User: The target is enolase-phosphatase E1 from Mesangiospermae.
Target sequence: MIKADRKITALKQLQGHIWRTGFENNELEGVVFDDVPEALEKWHALGIKVYIYSSGSRLAQRLIFGNTNYGDLRKYLSGFFDTAVGYKRETRSYVEITESLGVDKPSDILFVTDVYQEATAAKAAGLEVVISIRPGNGPLPENHGFKTINSFLEI
Starting binder sequence: QSPFLRPSDGGEVRIIISSNAYASDEPTDEDSEPLRDGDNLLRASSAEIARRIRRRFRYLRSMSVEELEAALRRLR

Co-folded model of the target and the binder:
């Protein structure tokens, strides 16, 4: 319907304006943990390609990680996935990511998450998985069975 | 020696980091999932900003196409 297409177009333009204006006015900032930029630099120096998988749009992701409290971290990132590949708690999403990356085996991908249901979905697709524990994050199930880290520097 | 990054011909391992702190531009899974105060990349302050943005986006979705287009004209 022509009216519905107009609404979607207008919404996307207004949302984009909110994102751009927020970062331009220093009202928004991607506040990352202190270990993140050091870990990204280490992985980059090792030739390891690093990606973000978020339900936020790729525009929002570019703005967030381009405007962090440690500056523009996008130089350490090789790409962004959003829910076009699927929902983050669905195993088929990780199958799609694996095929998109063209790796020899899904176990060549290390997935870092703090959400148990994402971890189980990714593991079921054959990815290597580690659960990150950060201050203020919600609890994980007891005996969840995954390896855990408290800092990206442990990777 | 990293227990997660096995010695091999470098560049074969890929790392994917999950981030859930910011709201989706789409009225999909983020509207149906609870926001958290932070994630494994981003501090809680980023999560609060995401909650405010989600509220603003939800408000925009409730507006008519005529109202949205009028708002765009004011920005141009």
């Amino acid at each position: 319907m022509i009216k519905a297409d107009r609404k979607i177009t207008a919404l996307k333009q207004l949302q984009g304006h909110i994102w751009r204006t927020g970062f331009e006015n220093n009202e928004l900032e991607g506040v990352v943990f202190d270990d993140v930029p050091e870990a990204l630099e280490k992985w980059h120096a090792l030739g390891i390609k690093v990606y973000i998988y978020s339900s936020g749009s790729r525009l929002a992701q570019r703005l967030i990680f381009g405007n962090t409290n440690y500056g523009d971290l996008r130089k350490y990132l090789s790409g962004f996935f959003d829910t076009a590949v699927g929902y983050k708690r669905e195993t088929r999403s990780y199958v799609e990511i694996t095929e998109s990356l063209g790796v020899d085996k899904p176990s060549d991908i290390l997935f870092v998450t703090d959400v148990y249901q994402e971890a189980t979905a990714a593991k079921a697709a054959g990815l290597e998985v580690v659960i990150s524990i950060r201050p203020g994050n919600g609890p994980l199930p007891e005996n969840h069975g995954f390896k855990t880290i408290n800092s990206f520097l442990e990777i | 020696q990293s227990p997660f990054l096995r010695p091999s011909d470098g560049g074969e391992v890929r790392i994917i980091i999950s981030s859930n702190a910011y709201a989706s531009d789409e009225p999909t899974d983020e509207d149906s999932e609870p926001l958290r105060d932070g994630d494994n990349l981003l501090r809680a302050s980023s999560a609060e900003i995401a909650r405010r943005i989600r509220r603003r986006f939800r408000y925009l979705r409730s507006m008519s196409v005529e109202e949205l287009e009028a708002a765009l004209r004011r920005l141009r």
Both the structures and the binding effects discussed here are computer predictions; nothing has been measured in a laboratory. The first mutant combines R14Y, A23G and F57M. In the starting binder, R14 lies on a strand against the target's K49, Y51, L101 and V103, A23 sits in a loop near W19 and G56, and F57 on a helix packs against Q15, I18 and W19. Would you expect these mutations to loosen the binder's hold?

Reply: No, the prediction is that they tighten it, so all three carry forward into the working design. Y14 rests on the target's K49, V103 and I109 and keeps the strand pairing with D108 and L110. G23 pairs with G56 through its backbone, and M57 touches L11 and Q15. One likely contributor is the removal of R14's positive charge from beside the target's K49, but the three mutations aren't separated.

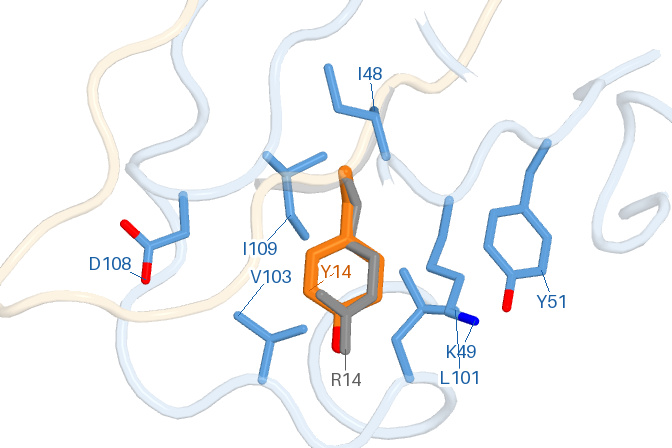
R14Y, with the old side chain in gray, the new one in orange and target residues including K49, V103 and I109 in blue. Throughout, dashed lines are the polar contacts of just the one model drawn; the discussion ignores those that don't recur across predictions.

User: Next come S8T, R61K and A71V. S8 hydrogen-bonds to the target's D108, R61 packs against L11 while its backbone bonds to K7, and A71 just reaches L14. Is this mutant predicted to bind more strongly?

Reply: No, it appears comparable, and the working design stays as it is. T8 has no steady contact with the target, K61 keeps both of R61's contacts, and V71 packs more firmly on L14. Perhaps the small loss at 8 and the small gain at 71 offset each other, though the mutant can't show that.

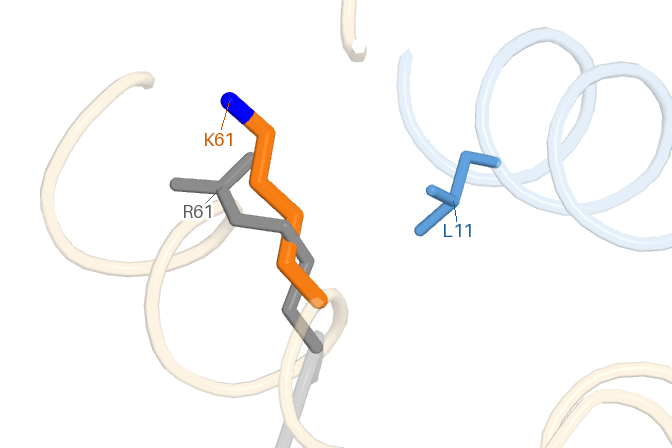
R61K beside the target's L11.

User: Then I17E, S18D and R43L. On the binder's first strand, I17 packs on the target's V50, I52 and F152, while S18 bonds to K88 and E118 and touches F111 and T113. R43 pairs with V31 and lies along V31, V32 and F33. Does this mutant bind more tightly than the working design?

Reply: No, it is predicted to bind just as tightly, so nothing is carried forward. The pose shifts: E17 now faces K88, F111, T113 and E118, D18 pairs with Y53, and L43 packs on G30, I64 and F65. E17's salt bridge with K88 may help make up for the greasy contacts lost with I17.

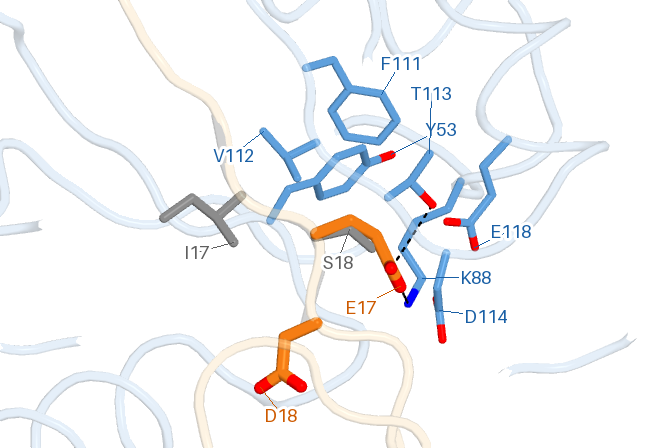
I17E and S18D, with target residues including Y53, K88, T113 and E118.

User: What about Y14F alone? Y14 packs on the target's K49, V103 and I109, and its backbone pairs with D108 and L110. Does the mutant still hold on as well as before?

Reply: Yes, just as well, by prediction, and Y14 remains in the working design. F14 keeps those contacts and also touches Y51 and L101. Y14's hydroxyl has no modelled hydrogen bond to the target, which probably explains why losing it costs so little.

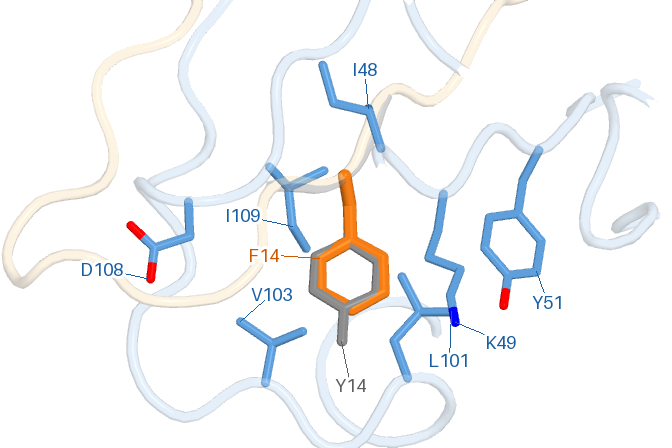
Y14F against target residues including K49, L101, V103 and I109.

User: Now I15L, D39E and L68H. I15 packs on the target's W43, I48 and V50, D39 sits loosely near F33, D114 and R134, and L68 on the second helix packs on K7, L11 and L14. Would you expect looser binding?

Reply: No, the hold is predicted to be unchanged, and so is the working design. The pose moves somewhat. L15 packs on W43, V50 and L110, E39 gains a salt bridge with K88 and bonds with S55, and H68 still covers L11 and L14. The contacts don't explain why E39's new bonds bring no overall gain.

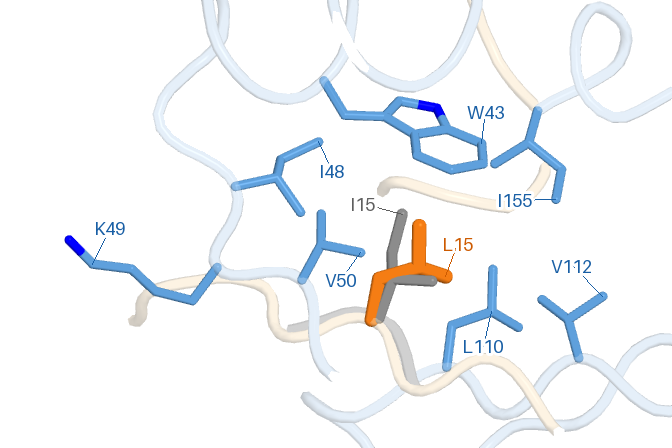
I15L among target residues including W43, I48, V50 and L110.

User: V13I is a smaller change. V13, at the start of the first strand, packs on the target's I48 and pairs with K49. Is the mutant predicted to bind more strongly?

Reply: No, it appears comparable, so V13 stays. I13 makes the same two contacts. The side chain is slightly larger but equally greasy, and the extra bulk seems to find nothing new to touch.

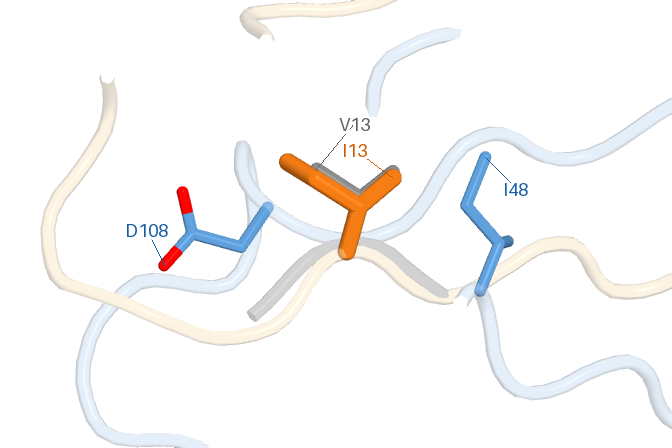
V13I near the target's I48 and D108.

User: Then S45K, a single mutation in a loop. S45 only grazes the target's V31. Does the mutant bind more tightly than the working design?

Reply: Yes, far more tightly, according to the prediction, and K45 joins the working design. It bonds to N26, pairs with E27 through its backbone and packs along N26, E27 and E29. A positive lysine plausibly suits a patch that holds two acidic residues. The pose also shifts, and A21 now packs on V112, so the lysine's own contacts may not be the whole story.

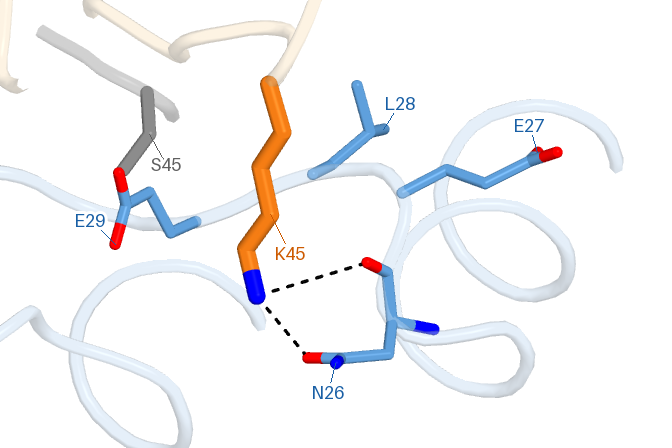
S45K with the target's N26, E27, L28 and E29, the old binder laid onto the new pose.

User: On that design, the next mutant has I15V, A21G and Y22F. I15 packs on the target's W43 and I48, A21 on V112 and T113, and Y22 on V32, I52, F65 and F152. Does it still hold on as well as before?

Reply: No, it is predicted to hold on less well, and the working design is kept. V15 retains its neighbors and F22 adds V36, but G21 loses V112 and T113 and only skims F33, D114, R134 and F152. The missing methyl group at 21 is a suspect, but this mutant alone can't single it out.

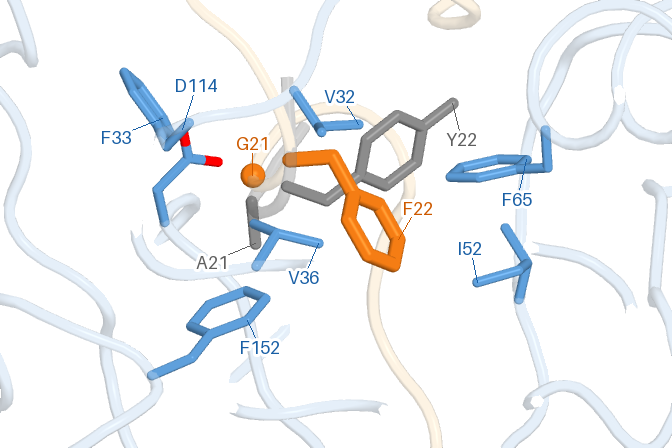
Y22F and A21G, with target residues including V32, F65, D114 and F152.

User: Next, V13I returns with L42M and R43Y. V13 touches the target's I48 and K49, L42 packs on W19, F23 and I64, and R43 pairs with E29 and packs on V31. Would you expect this to loosen the hold?

Reply: No, the predicted hold is unchanged, and none of the three is adopted. Each new side chain keeps its predecessor's contacts. Methionine is greasy like leucine, so it probably suits the same pocket beside W19.

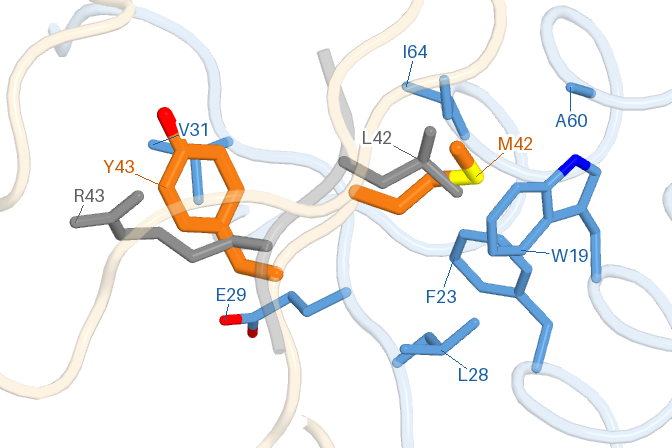
L42M and R43Y, with target residues including W19, F23, E29 and V31.

User: Now L42F, K45A and L75Y. L42 packs on the target's W19, F23 and I64, K45 holds N26, E27 and E29, and L75 on the second helix touches H17. Is this mutant predicted to bind more strongly?

Reply: No, it appears to bind far more weakly, so the working design stands. F42 moves to G30, V32, I64 and F65, A45 touches only V31, and Y75 packs on L14 and H17. Alanine has neither lysine's charge nor its reach, which probably contributes, but the mutations come together and the pose shifts.

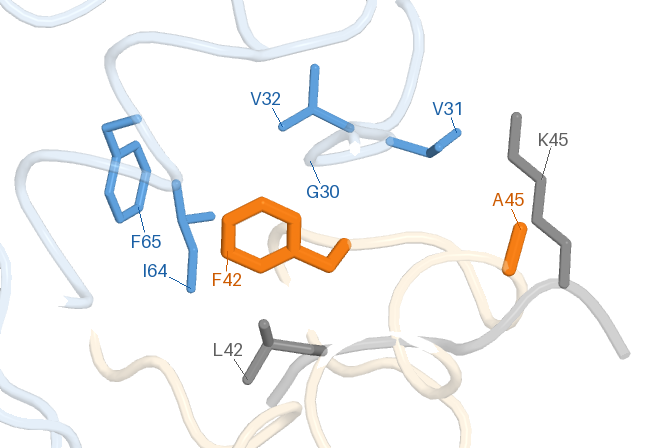
L42F and K45A, with the target's G30, V31, V32, I64 and F65, the old binder laid onto the new pose.

User: A21G is now tried by itself. A21 packs on the target's V112 and T113. Does the mutant bind more tightly than the working design?

Reply: No, it is predicted to bind much less tightly, and A21 is retained. G21 has no steady contact with the target, S19 loses its side-chain bond to K88, and Y22 leaves V32. Glycine lacks alanine's methyl group and is more flexible, so this loop may be held less firmly. The result also strengthens the suspicion about A21G in the earlier trio.

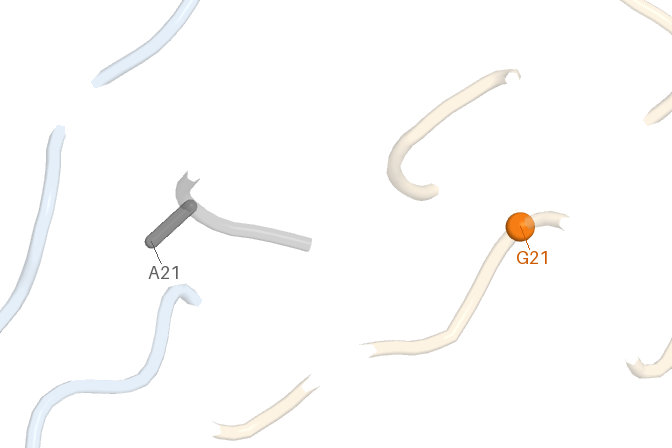
A21G, the old binder laid onto the new pose.

User: V13I comes up again, alone, this time with K45 present. V13 still packs on the target's I48 and pairs with K49. Does the mutant hold on as well as before?

Reply: Yes, just as well, the model suggests, and V13 remains. I13 repeats the same contacts. N20 gains bonds to T113 and D114 while I53 loses W19, with no net effect predicted. This position seems to accept either greasy side chain.

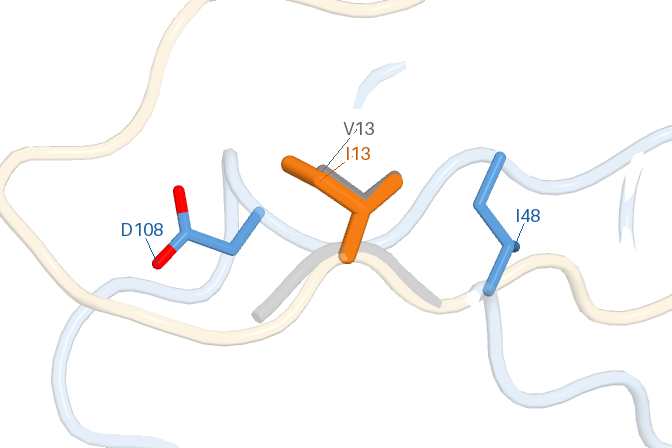
V13I near the target's I48 and D108, in the design that carries K45.

User: Then D39T. In the working design, D39 bonds to the target's S54 and S55 and forms a salt bridge with K88, although E118 is also close. Would you expect the mutation to loosen the hold?

Reply: Yes, it is predicted to loosen it, so D39 stays. T39 has no steady contact with the target. Threonine carries no charge, so it can't replace the salt bridge with K88, which is the likeliest reason for the loss.

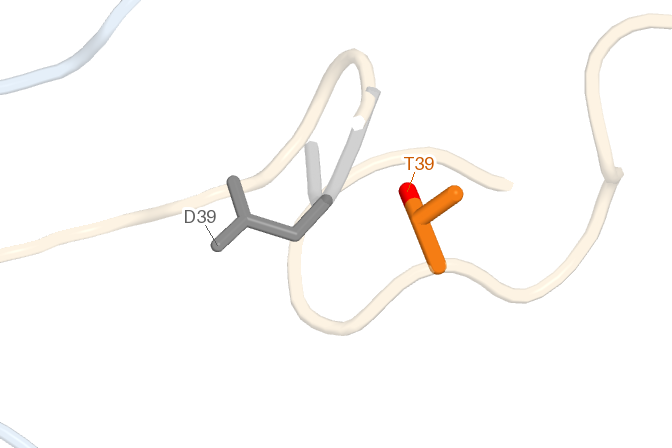
D39T, the old binder laid onto the new pose.

User: What about R52Y, on the first helix? R52 forms a salt bridge with the target's E27. Is the mutant predicted to bind more strongly?

Reply: No, it appears to bind more weakly, and R52 is kept. Y52 packs on I18, G22, E27 and L28, so it actually touches more residues. It can't pair its charge with E27, however, and that probably matters. The pose shifts too, and A21 loses V112.

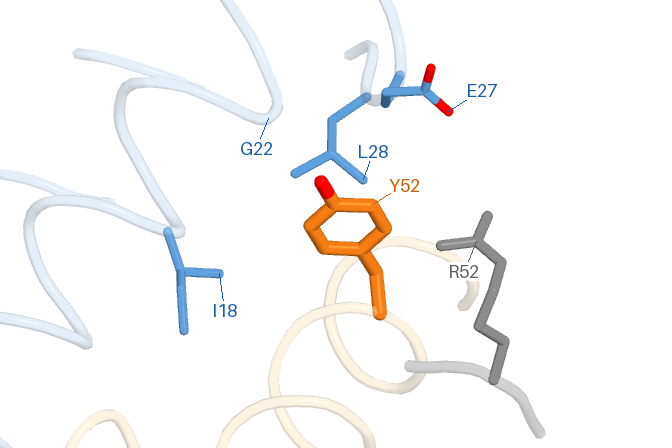
R52Y with the target's I18, G22, E27 and L28, the old binder laid onto the new pose.

User: Next is S19K. S19 pairs with the target's Y53 and uses its side chain to bond to S54 and K88. Does the mutant bind more tightly than the working design?

Reply: No, less tightly, by prediction, and the serine is kept. K19 retains only the backbone pairing with Y53. Placing a second positive charge near K88 is probably unfavorable, and the serine's bonds are gone.

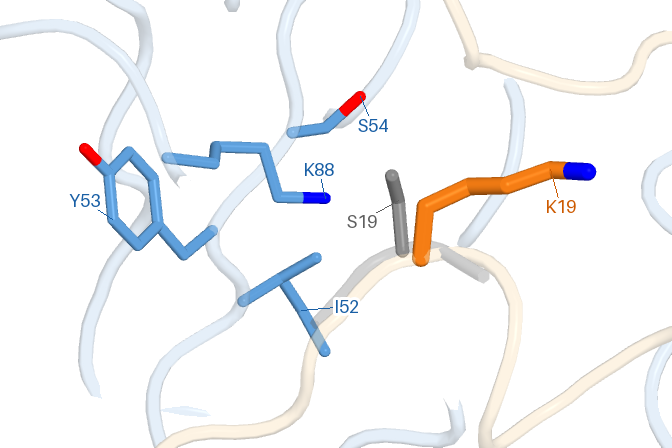
S19K with the target's I52, Y53, S54 and K88.

User: Now V13F, S18Y and D37W. V13 packs on the target's I48, S18 bonds to K88 and E118, and D37 bonds to W19 and S57. Does this mutant still hold on as well as before?

Reply: No, its predicted hold is weaker, and the working design is unchanged. F13 leaves I48 for D108, Y18 keeps K88 but loses the bond to E118, and W37 spreads over W19, F23, L63 and I64 without D37's hydrogen bonds. Added bulk may not repay the lost polar contacts, though no single mutation can be blamed.

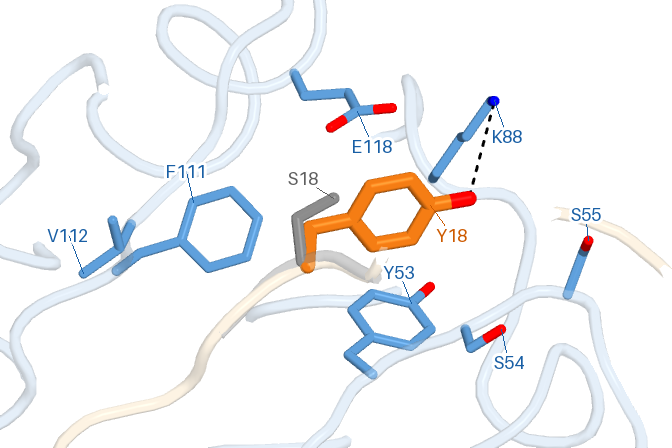
S18Y with target residues including K88, F111, V112 and E118.

User: And S24V, L42F and R43Y? S24 pairs with the target's V31 and touches F33, L42 packs on W19, F23 and I64, and R43 pairs with E29 and packs on V31. Would you expect a looser hold?

Reply: No, the hold is predicted to be unchanged, so none of these is carried forward. V24 adds contacts with V31 and V32, F42 adds L28, and Y43 keeps R43's contacts. T28, however, loses E29 and V31, which may offset the gains.

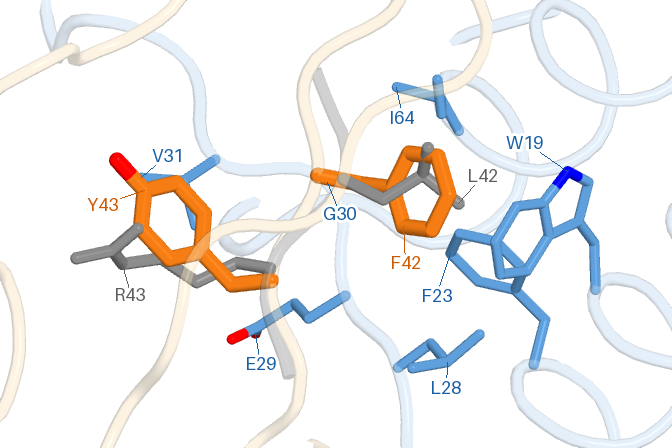
L42F and R43Y, with target residues including W19, L28, E29, V31 and I64.

User: Which design is best overall, and what does this target want from a binder?

Reply: The best is the working design with R14Y, A23G, F57M and S45K, predicted to bind far more strongly than the starting binder.
Final binder sequence: QSPFLRPSDGGEVYIIISSNAYGSDEPTDEDSEPLRDGDNLLRAKSAEIARRIRRRMRYLRSMSVEELEAALRRLR

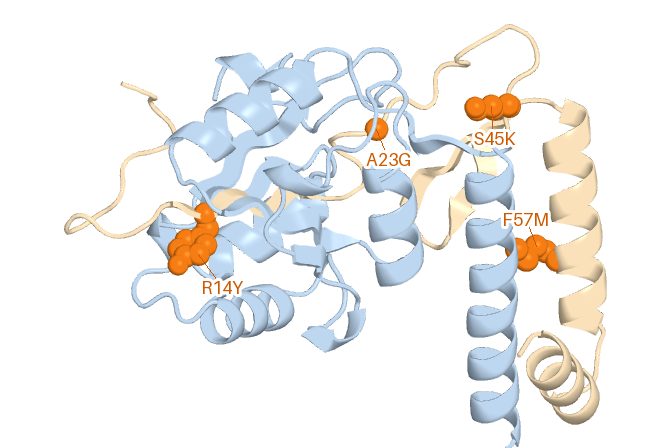
The whole final complex, with the target in pale blue, the binder in pale orange and the side chains that differ from the start as orange spheres.

The predictions favor a first strand, positions 13 to 18, paired between the target's K49–Y53 and D108–V112 strands. Position 13 accepts valine or isoleucine, and 14 accepts tyrosine or phenylalanine; a positive charge at 14 would sit beside K49.

In the loops, they favor a small polar serine at 19, not lysine, and alanine at 21, not glycine. An acid at 39 suits K88: aspartate outperforms threonine, and glutamate is tolerated within a group. Lysine at 45 and arginine at 52 suit the acidic stretch around E27.

Position 42 wants a greasy side chain near W19, F23 and I64. Leucine serves well, and methionine and phenylalanine each appear in a mutant predicted to be comparable. On the second helix, L68 and L72 cover L14 while E66 and E69 pair with K3 and R6, but those two acids are never tested.

What to avoid is giving up a charge pair or a snug small residue for bulk alone.